# Tuning a nanobody against a Sphingomonas DUF1036 protein

The target, a DUF1036 domain-containing protein from Sphingomonas: MRRVLTLAALSALGACNNSQPQQSQQPAIKVRSEEQKQLHQLDAFNLAIGLKHAIYDAGYTCKRITDAGFVGTWKNNEMWMAHCVYEKAPAVDWAIFAGPDGSAQVRNCKDITPESGLPACKIAQRPKGSFTDFK

The starting nanobody: QVQLVESGGGLVQAGDSLRLSCAASGLMSSLSLVGWFRQAPGREREFVASIRSSGKRNYGTDSVKGRFAISRDNAKNTMYLQMNSLKPEDTAVYYCAATSSTSVFAVYSYWGQGTQVTVSS

Predicted starting complex, target first:
């Protein structure tokens, strides 16, 4: 009368068929435009002028740059950082994204989060010379 | 090659106005960006104002914005800086600068020799 069937199963280990989500892994071919190359060739004084102009063009101010440099790349943009000091306001770290056409986008480094996929605001390469034109 | 020559500097009283001129030896219309910088003794060179060929103007500090006005006259190959409500803190050597580069990262290729502005209280 009335059976109970208990199947002892073969354990099939879960097939891993899935791979990574769609991280597009492109080759790291870094072809800098001439506009992007120019920034890498500047000494500290001229780099500060160029970065200040991008900050001003974006509608912000920067009284004096005391530190700046190349941060890294994101897609075809090259990210720079400038540390701006002000007489009567806290210092600001600006992230400046240099496009291959010589365009710029500027963000406050405080607004760069890990989920953006943007590089952290940490200078990797500094220009030669002084950011001030007096000694 | 473009040569830039500033003029119009001098000694003025606080509250006065002064207009600086920058004459270019080449075609001003070929310069995508022209601007003014200043340097006071013991301080770094400071951006004052710029104007692009598009007409977009930028001003450096809050104390300059609203008091100074940059303009360009391509027919006269001359750029101007109108300085109003001058203060002793505006005392500096003022430099004209220009470039033909269309990059937002203005790398000024041409610099004038500077003109002294002194504002006494």
């Amino acid at each position: 009368m009335r059976r109970v069937l208990t199947l002892a199963a073969l354990s099939a280990l879960g097939a891993c068929n899935n791979s990574q989500p769609q991280q597009s892994q492109q080759p790291a071919i870094k072809v800098r435009s001439e506009e992007q190359k120019q920034l890498h060739q500047l000494d500290a004084f001229n780099l500060a002028i160029g970065l200040k102009h991008a900050i001003y063009d974006a509608g912000y101010t920067c009284k004096r740059i005391t530190d700046a440099g190349f941060v890294g790349t994101w897609k075809n943009n090259e990210m720079w950082m400038a540390h701006c000091v002000y007489e009567k306001a806290p210092a600001v770290d600006w992230a400046i994204f240099a496009g291959p056409d010589g365009s710029a986008q500027v963000r406050n480094c405080k607004d760069i989060t890990p989920e953006s996929g943007l590089p952290a605001c940490k200078i990797a390469q500094r220009p030669k010379g002084s950011f001030t034109d007096f000694k | 090659q473009v040569q830039l020559v500033e003029s119009g500097g001098g000694l003025v009283q606080a509250g006065d106005s002064l207009r600086l001129s920058c004459a270019a030896s080449g075609l001003m219309s070929s310069l995508s960006l022209v601007g003014w910088f200043r340097q006071a003794p013991g301080r770094e060179r400071e951006f004052v104002a710029s104007i692009r060929s598009s007409g977009k103007r930028n001003y450096g500090t809050d104390s300059v914005k609203g008091r100074f006005a940059i303009s360009r006259d391509n027919a006269k190959n001359t750029m101007y800086l109108q300085m109003n409500s001058l203060k002793p803190e505006d005392t500096a050597v003022y430099y004209c600068a220009a470039t033909s580069s269309t990059s937002v990262f203005a790398v000024y290729s041409y610099w004038g020799q500077g003109t002294q502005v002194t504002v006494s209280s």

Numbering is sequential along each chain, not an antibody scheme. The site centers on a target helix carrying Ile49, His53, Tyr56 and Asp57. Beside it, the binder's CDR3 sets Phe105 into a pocket lined by target Leu39, Leu51, Ala54, Ile96 and Ala98, while CDR2 reaches target Asp57.

Every structure and binding outcome here is computed, not measured. Each round modifies the best design so far, the template.

## CDR3 and CDR2 along the helix

In round 1, Asn58Asp, Val104Ala, Ala106Ser and Tyr108Phe together are predicted to be strongly unfavorable for binding. Binder Asp58 gains salt bridges to target Lys52 and Lys63. However, Ala104 keeps only backbone hydrogen bonds where valine also packed, and Phe108 loses tyrosine's contacts with target His53. Ser106 trades packing on that histidine for a backbone hydrogen bond. No single substitution can be blamed.

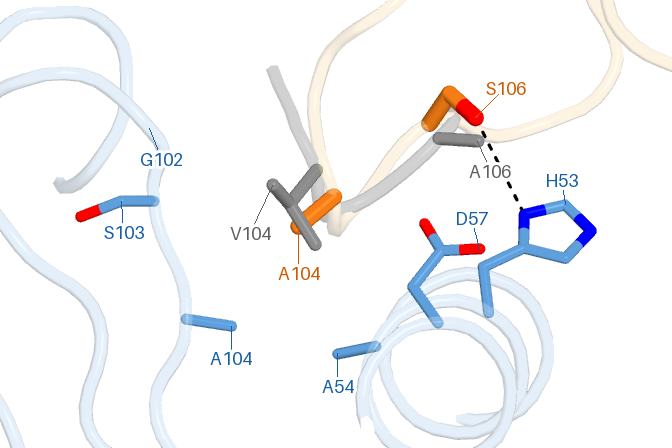
Val104Ala and Ala106Ser near target His53, Ala54 and Gly102, with old side chains gray, new ones orange and target residues blue. The close-ups each come from a single predicted structure, whose polar contacts are dashed; the text counts only contacts that most of the models share.

Benchmarked against the template, round 2's Asn58Asp and Val107Ile variant ranks lower for predicted binding. The larger Ile107 adds target Gln38 and Leu39 to its contacts. But Asp58 finds no stable partner, and binder Arg52 loses its salt bridge to target Asp57, which may outweigh the extra packing.

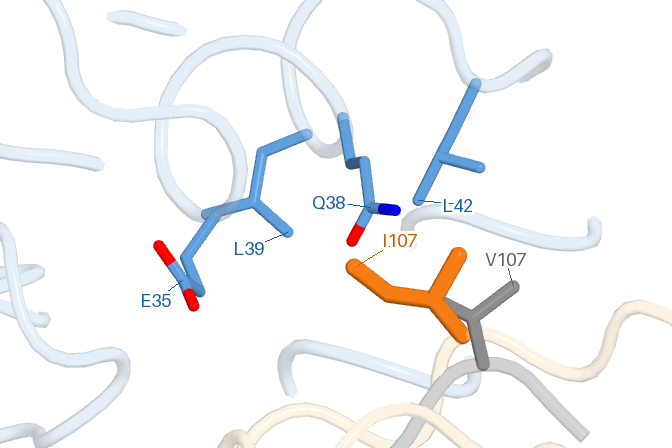
Val107Ile beside target Gln38, Leu39 and Leu42.

Once Leu33Ser, Val104His and Ala106Ser are introduced in round 3, the modelled interaction weakens sharply. His104 hydrogen-bonds to target Asp57 but packs less widely than valine. In CDR1, the small, polar Ser33 no longer rests against target His53, another plausible cost.

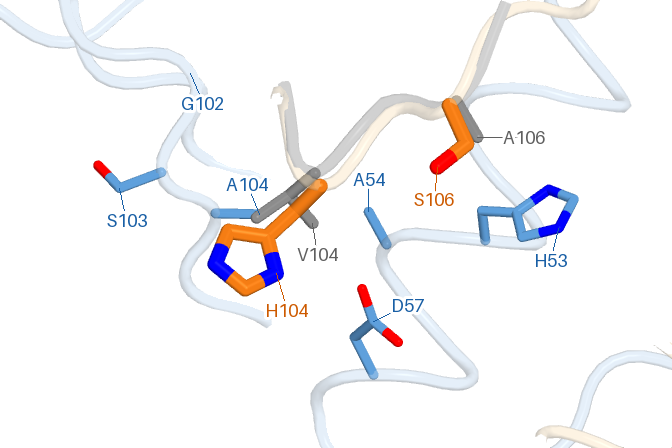
Val104His and Ala106Ser near target His53, Ala54 and Asp57.

Round 4's Lys56Phe and Ser103Asn yield a looser predicted binder. Asn103 hydrogen-bonds to target Gln38 and the Glu35 backbone, where serine had only grazed target Gly102. Phe56 merely leans on target Asp57, giving up lysine's salt bridge and hydrogen bond, and binder Arg45 loses its salt bridge to target Asp133.

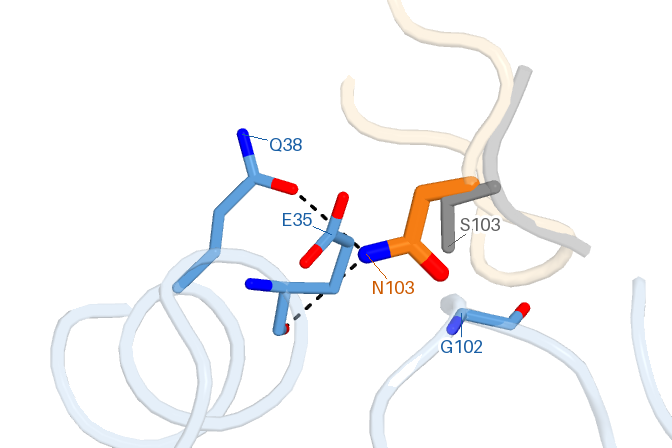
Ser103Asn with target Glu35, Gln38 and Gly102.

Adding Asn58Gly and Ala106Ser in round 5 is expected to make binding weaker. Glycine has no side chain to replace asparagine's packing on target Tyr56 or its hydrogen bond to target Asp57. Ser106 only brushes the helix where alanine sat against target His53.

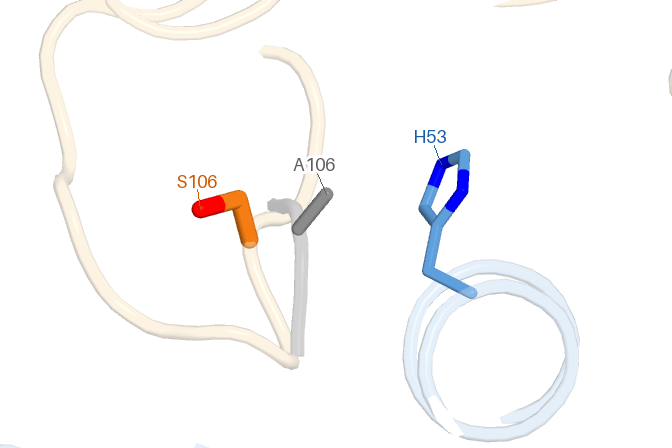
Ala106Ser beside target His53.

## Around target His53 and Ala54

Round 6 pairs Leu33Ser with Tyr108Leu, which is predicted to be highly unfavorable for binding. Both original residues packed against target His53, and the tyrosine also hydrogen-bonded to it. The variant has no reliable modelled arrangement, so lost support around that histidine is only a guess.

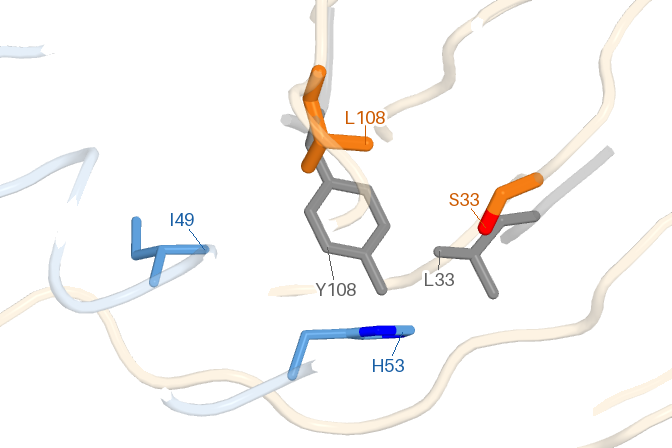
Tyr108Leu and Leu33Ser with target Ile49 and His53.

Against the template, round 7's Leu33Val, Val104Ile and Val107Ala variant ranks far lower for predicted binding. Val33 scarcely reaches target His53, Ile104 loses packing on target Ala54, and Ala107 offers target Leu42 a smaller surface. All three stay nonpolar, suggesting that size and shape matter too.

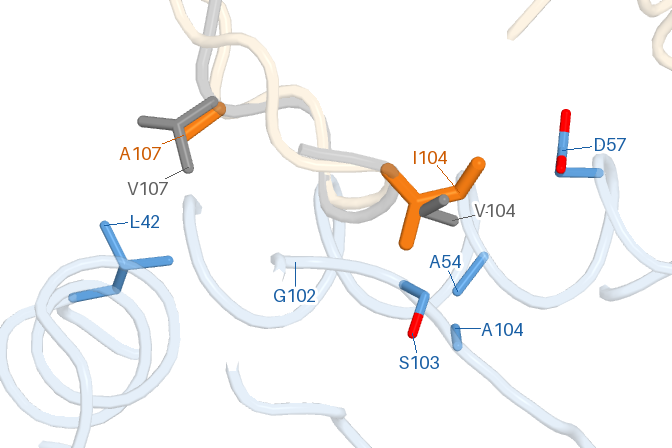
Val104Ile and Val107Ala near target Leu42, Ala54 and Gly102.

With Ser30Arg, Asn58Asp, Val104Ala and Ser109Asp introduced in round 8, the modelled interaction strengthens, and this becomes the template. Asp58 forms a salt bridge with target Lys52 while packing on target Tyr56. Ala104 trades valine's contacts for a backbone hydrogen bond to target Ala54, and binder Phe37 gains target Phe45. Arg30 and Asp109 make no lasting contact.

Asn58Asp and Val104Ala also appeared in round 1, so their value seems to depend on the accompanying substitutions.

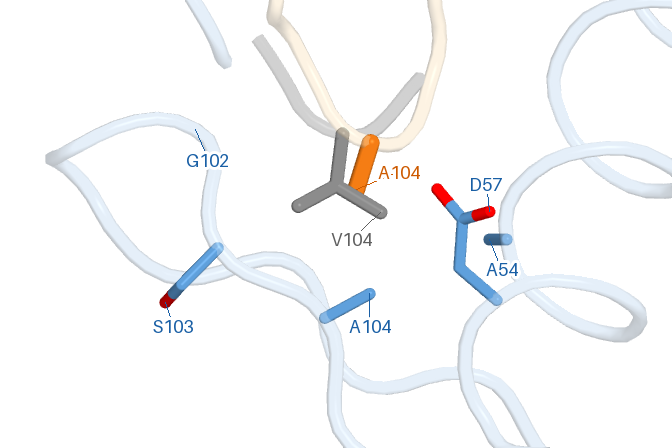
Val104Ala with target Ala54, Asp57 and Gly102.

## The hydrophobic patch and pocket

Round 9's Ser103Asn, Val107Phe and Tyr108Asp yield a much looser predicted binder, with no trustworthy placement on the target. In the template, Val107 packs on target Asn46 and Ile49, and Tyr108 on target Ile49 and His53. A bulky ring may crowd this patch, and a carboxylate would suit its nonpolar surface poorly.

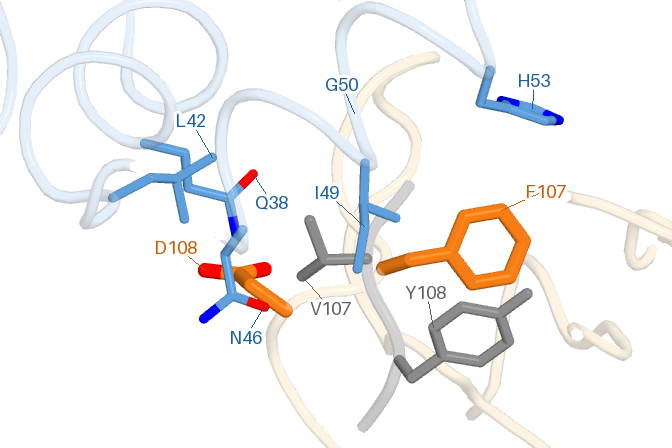
Val107Phe and Tyr108Asp near target Asn46, Ile49 and His53.

Adding Asp58Asn, Ala104Val and Val107Ser in round 10 is expected to make binding much weaker. The two reversions restore a hydrogen bond to target Asp57 and packing on target Ala54, but remove the salt bridge to target Lys52. Polar Ser107 keeps target Asn46 and lets go of Ile49, probably sacrificing useful hydrophobic contact.

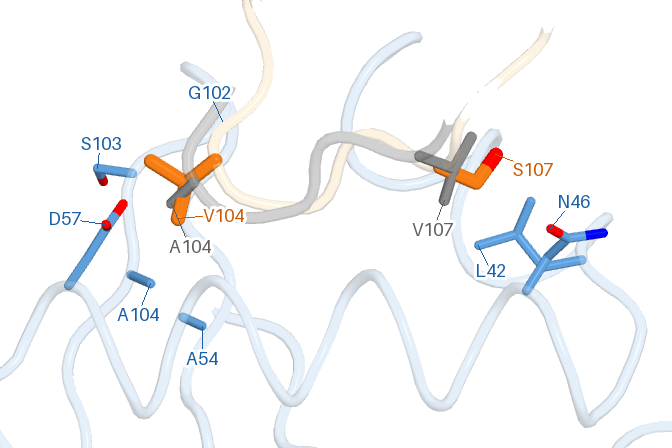
Ala104Val and Val107Ser near target Leu42, Asn46 and Ala54.

In round 11, Leu33Phe with Phe105Val is predicted to be very unfavorable for binding. No dependable complex emerges, so any explanation is tentative. Valine is probably too short to fill the pocket Phe105 occupied, and a ring at binder position 33 may fit poorly against target His53.

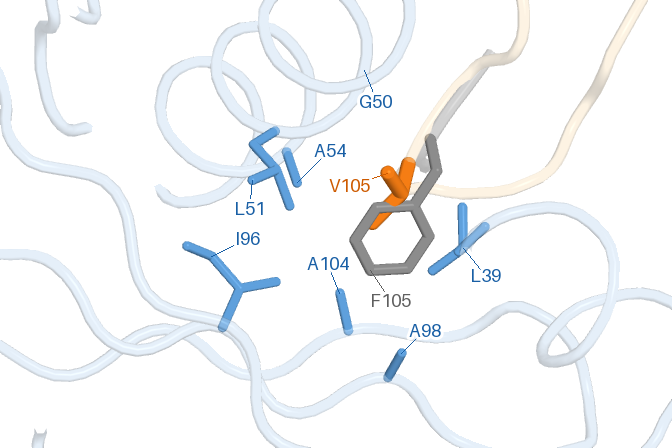
Phe105Val with target Leu39, Leu51, Ile96 and Ala98.

Compared with the template, round 12's Asp58Asn, Ala104Val, Phe105Leu and Asp109Ser variant ranks far lower for predicted binding. Leu105 sits in the pocket but misses target Gly50, Ile96 and Gly102, suggesting it underfills the space. The other three substitutions undo most of round 8, including the salt bridge to target Lys52, so the blame may be shared.

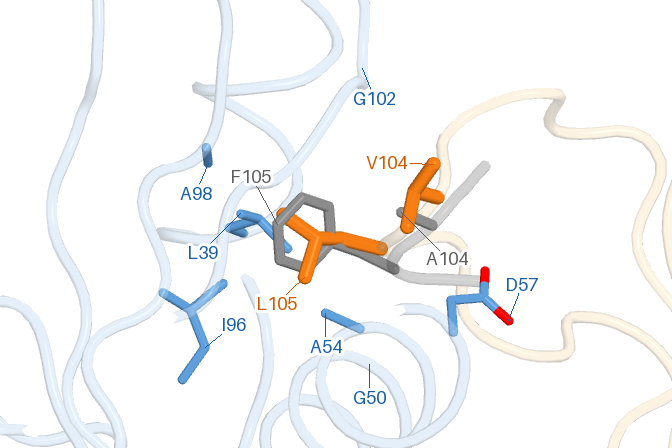
Phe105Leu and Ala104Val near target Gly50, Ala54 and Ile96.

Once Ser100Lys, Ala106Ser and Val107Ile are introduced in round 13, the modelled interaction strengthens, and all three carry forward. Ser106 keeps the backbone hydrogen bond to target His53 and adds a second bond to it. Ile107 extends valine's packing to target Leu42, while Lys100 has no stable contact. Ala106Ser and Val107Ile both appeared in earlier losing variants, where they sat differently, so context again seems to matter.

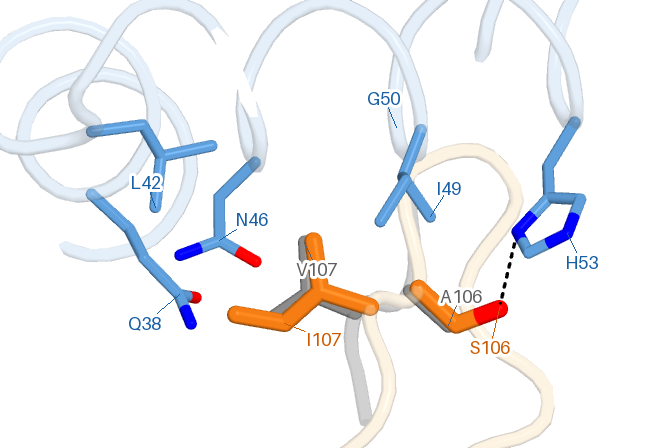
Val107Ile and Ala106Ser near target Leu42, Ile49 and His53.

## The CDR2 edge

Round 14's Arg52Val, Lys56Val and Ile107Gln yield a far looser predicted binder, without a credible modelled complex. Valine cannot make Arg52's salt bridge to target Asp57 or Lys56's hydrogen bond to target Tyr56. Glutamine puts a polar amide where isoleucine met target Leu42 and Ile49. Any of these could contribute.

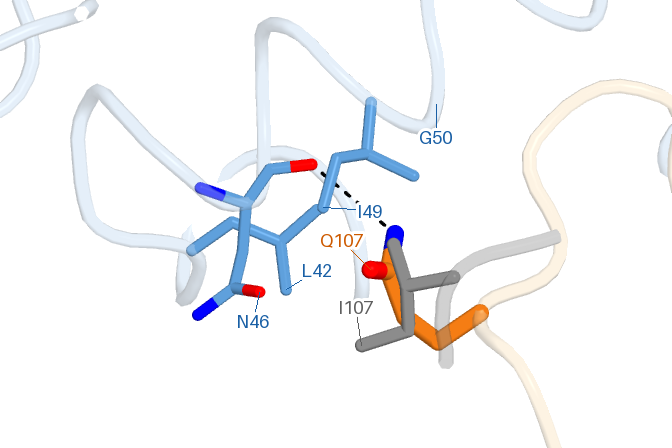
Ile107Gln with target Leu42, Asn46 and Ile49.

Adding Leu33Ile and Lys56Ile in round 15 is expected to make binding tighter, and both are kept. Ile33 packs on target His53 as leucine did. Ile56 still packs on target Tyr56, though without lysine's hydrogen bond. A branched nonpolar side chain may suit that ring, but the contacts do not clearly explain the gain.

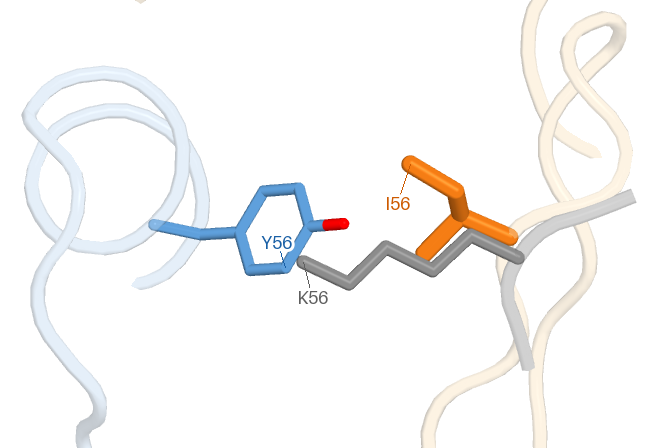
Lys56Ile beside target Tyr56.

## What this target wants

The round 15 design is the best overall, with a confidently modelled interface and far better predicted binding than the start: QVQLVESGGGLVQAGDSLRLSCAASGLMSRLSIVGWFRQAPGREREFVASIRSSGIRDYGTDSVKGRFAISRDNAKNTMYLQMNSLKPEDTAVYYCAATKSTSAFSIYDYWGQGTQVTVSS

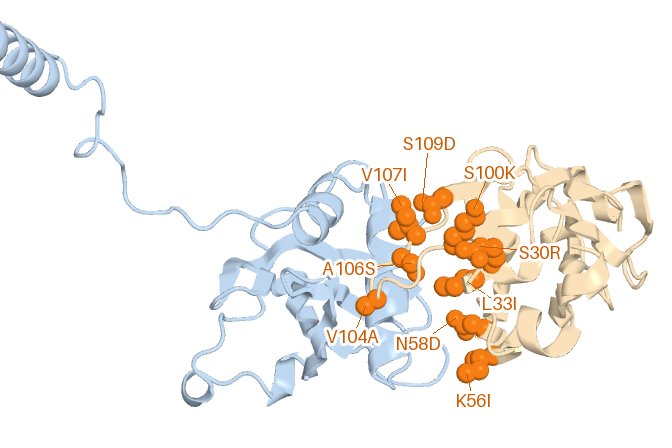
The final complex, with the target pale blue, the binder pale orange and side chains that differ from the start as orange spheres.

Substitutions always came in groups, so preferences at single positions are inferences. In the binder's CDR3, the predictions favor Phe105 filling the hydrophobic pocket, Tyr108 covering target Ile49 and His53, and a medium aliphatic residue such as Ile107 on target Leu42 and Ile49. In the later templates, small Ala104 and Ser106 hydrogen-bond to the helix.

Elsewhere, they favor leucine or isoleucine at binder position 33 against target His53, and Ile56 against target Tyr56. Two complementary charge pairs complete the site: binder Arg52 with target Asp57, and binder Asp58 with target Lys52. Binder Arg30, Lys100 and Asp109 have no demonstrated interface role.

The predictions argue against shrinking binder Phe105, replacing Tyr108, placing a small, polar or aromatic residue at 107, or putting serine, valine or phenylalanine at 33. Every variant carrying one of those changes has much weaker predicted binding than its template.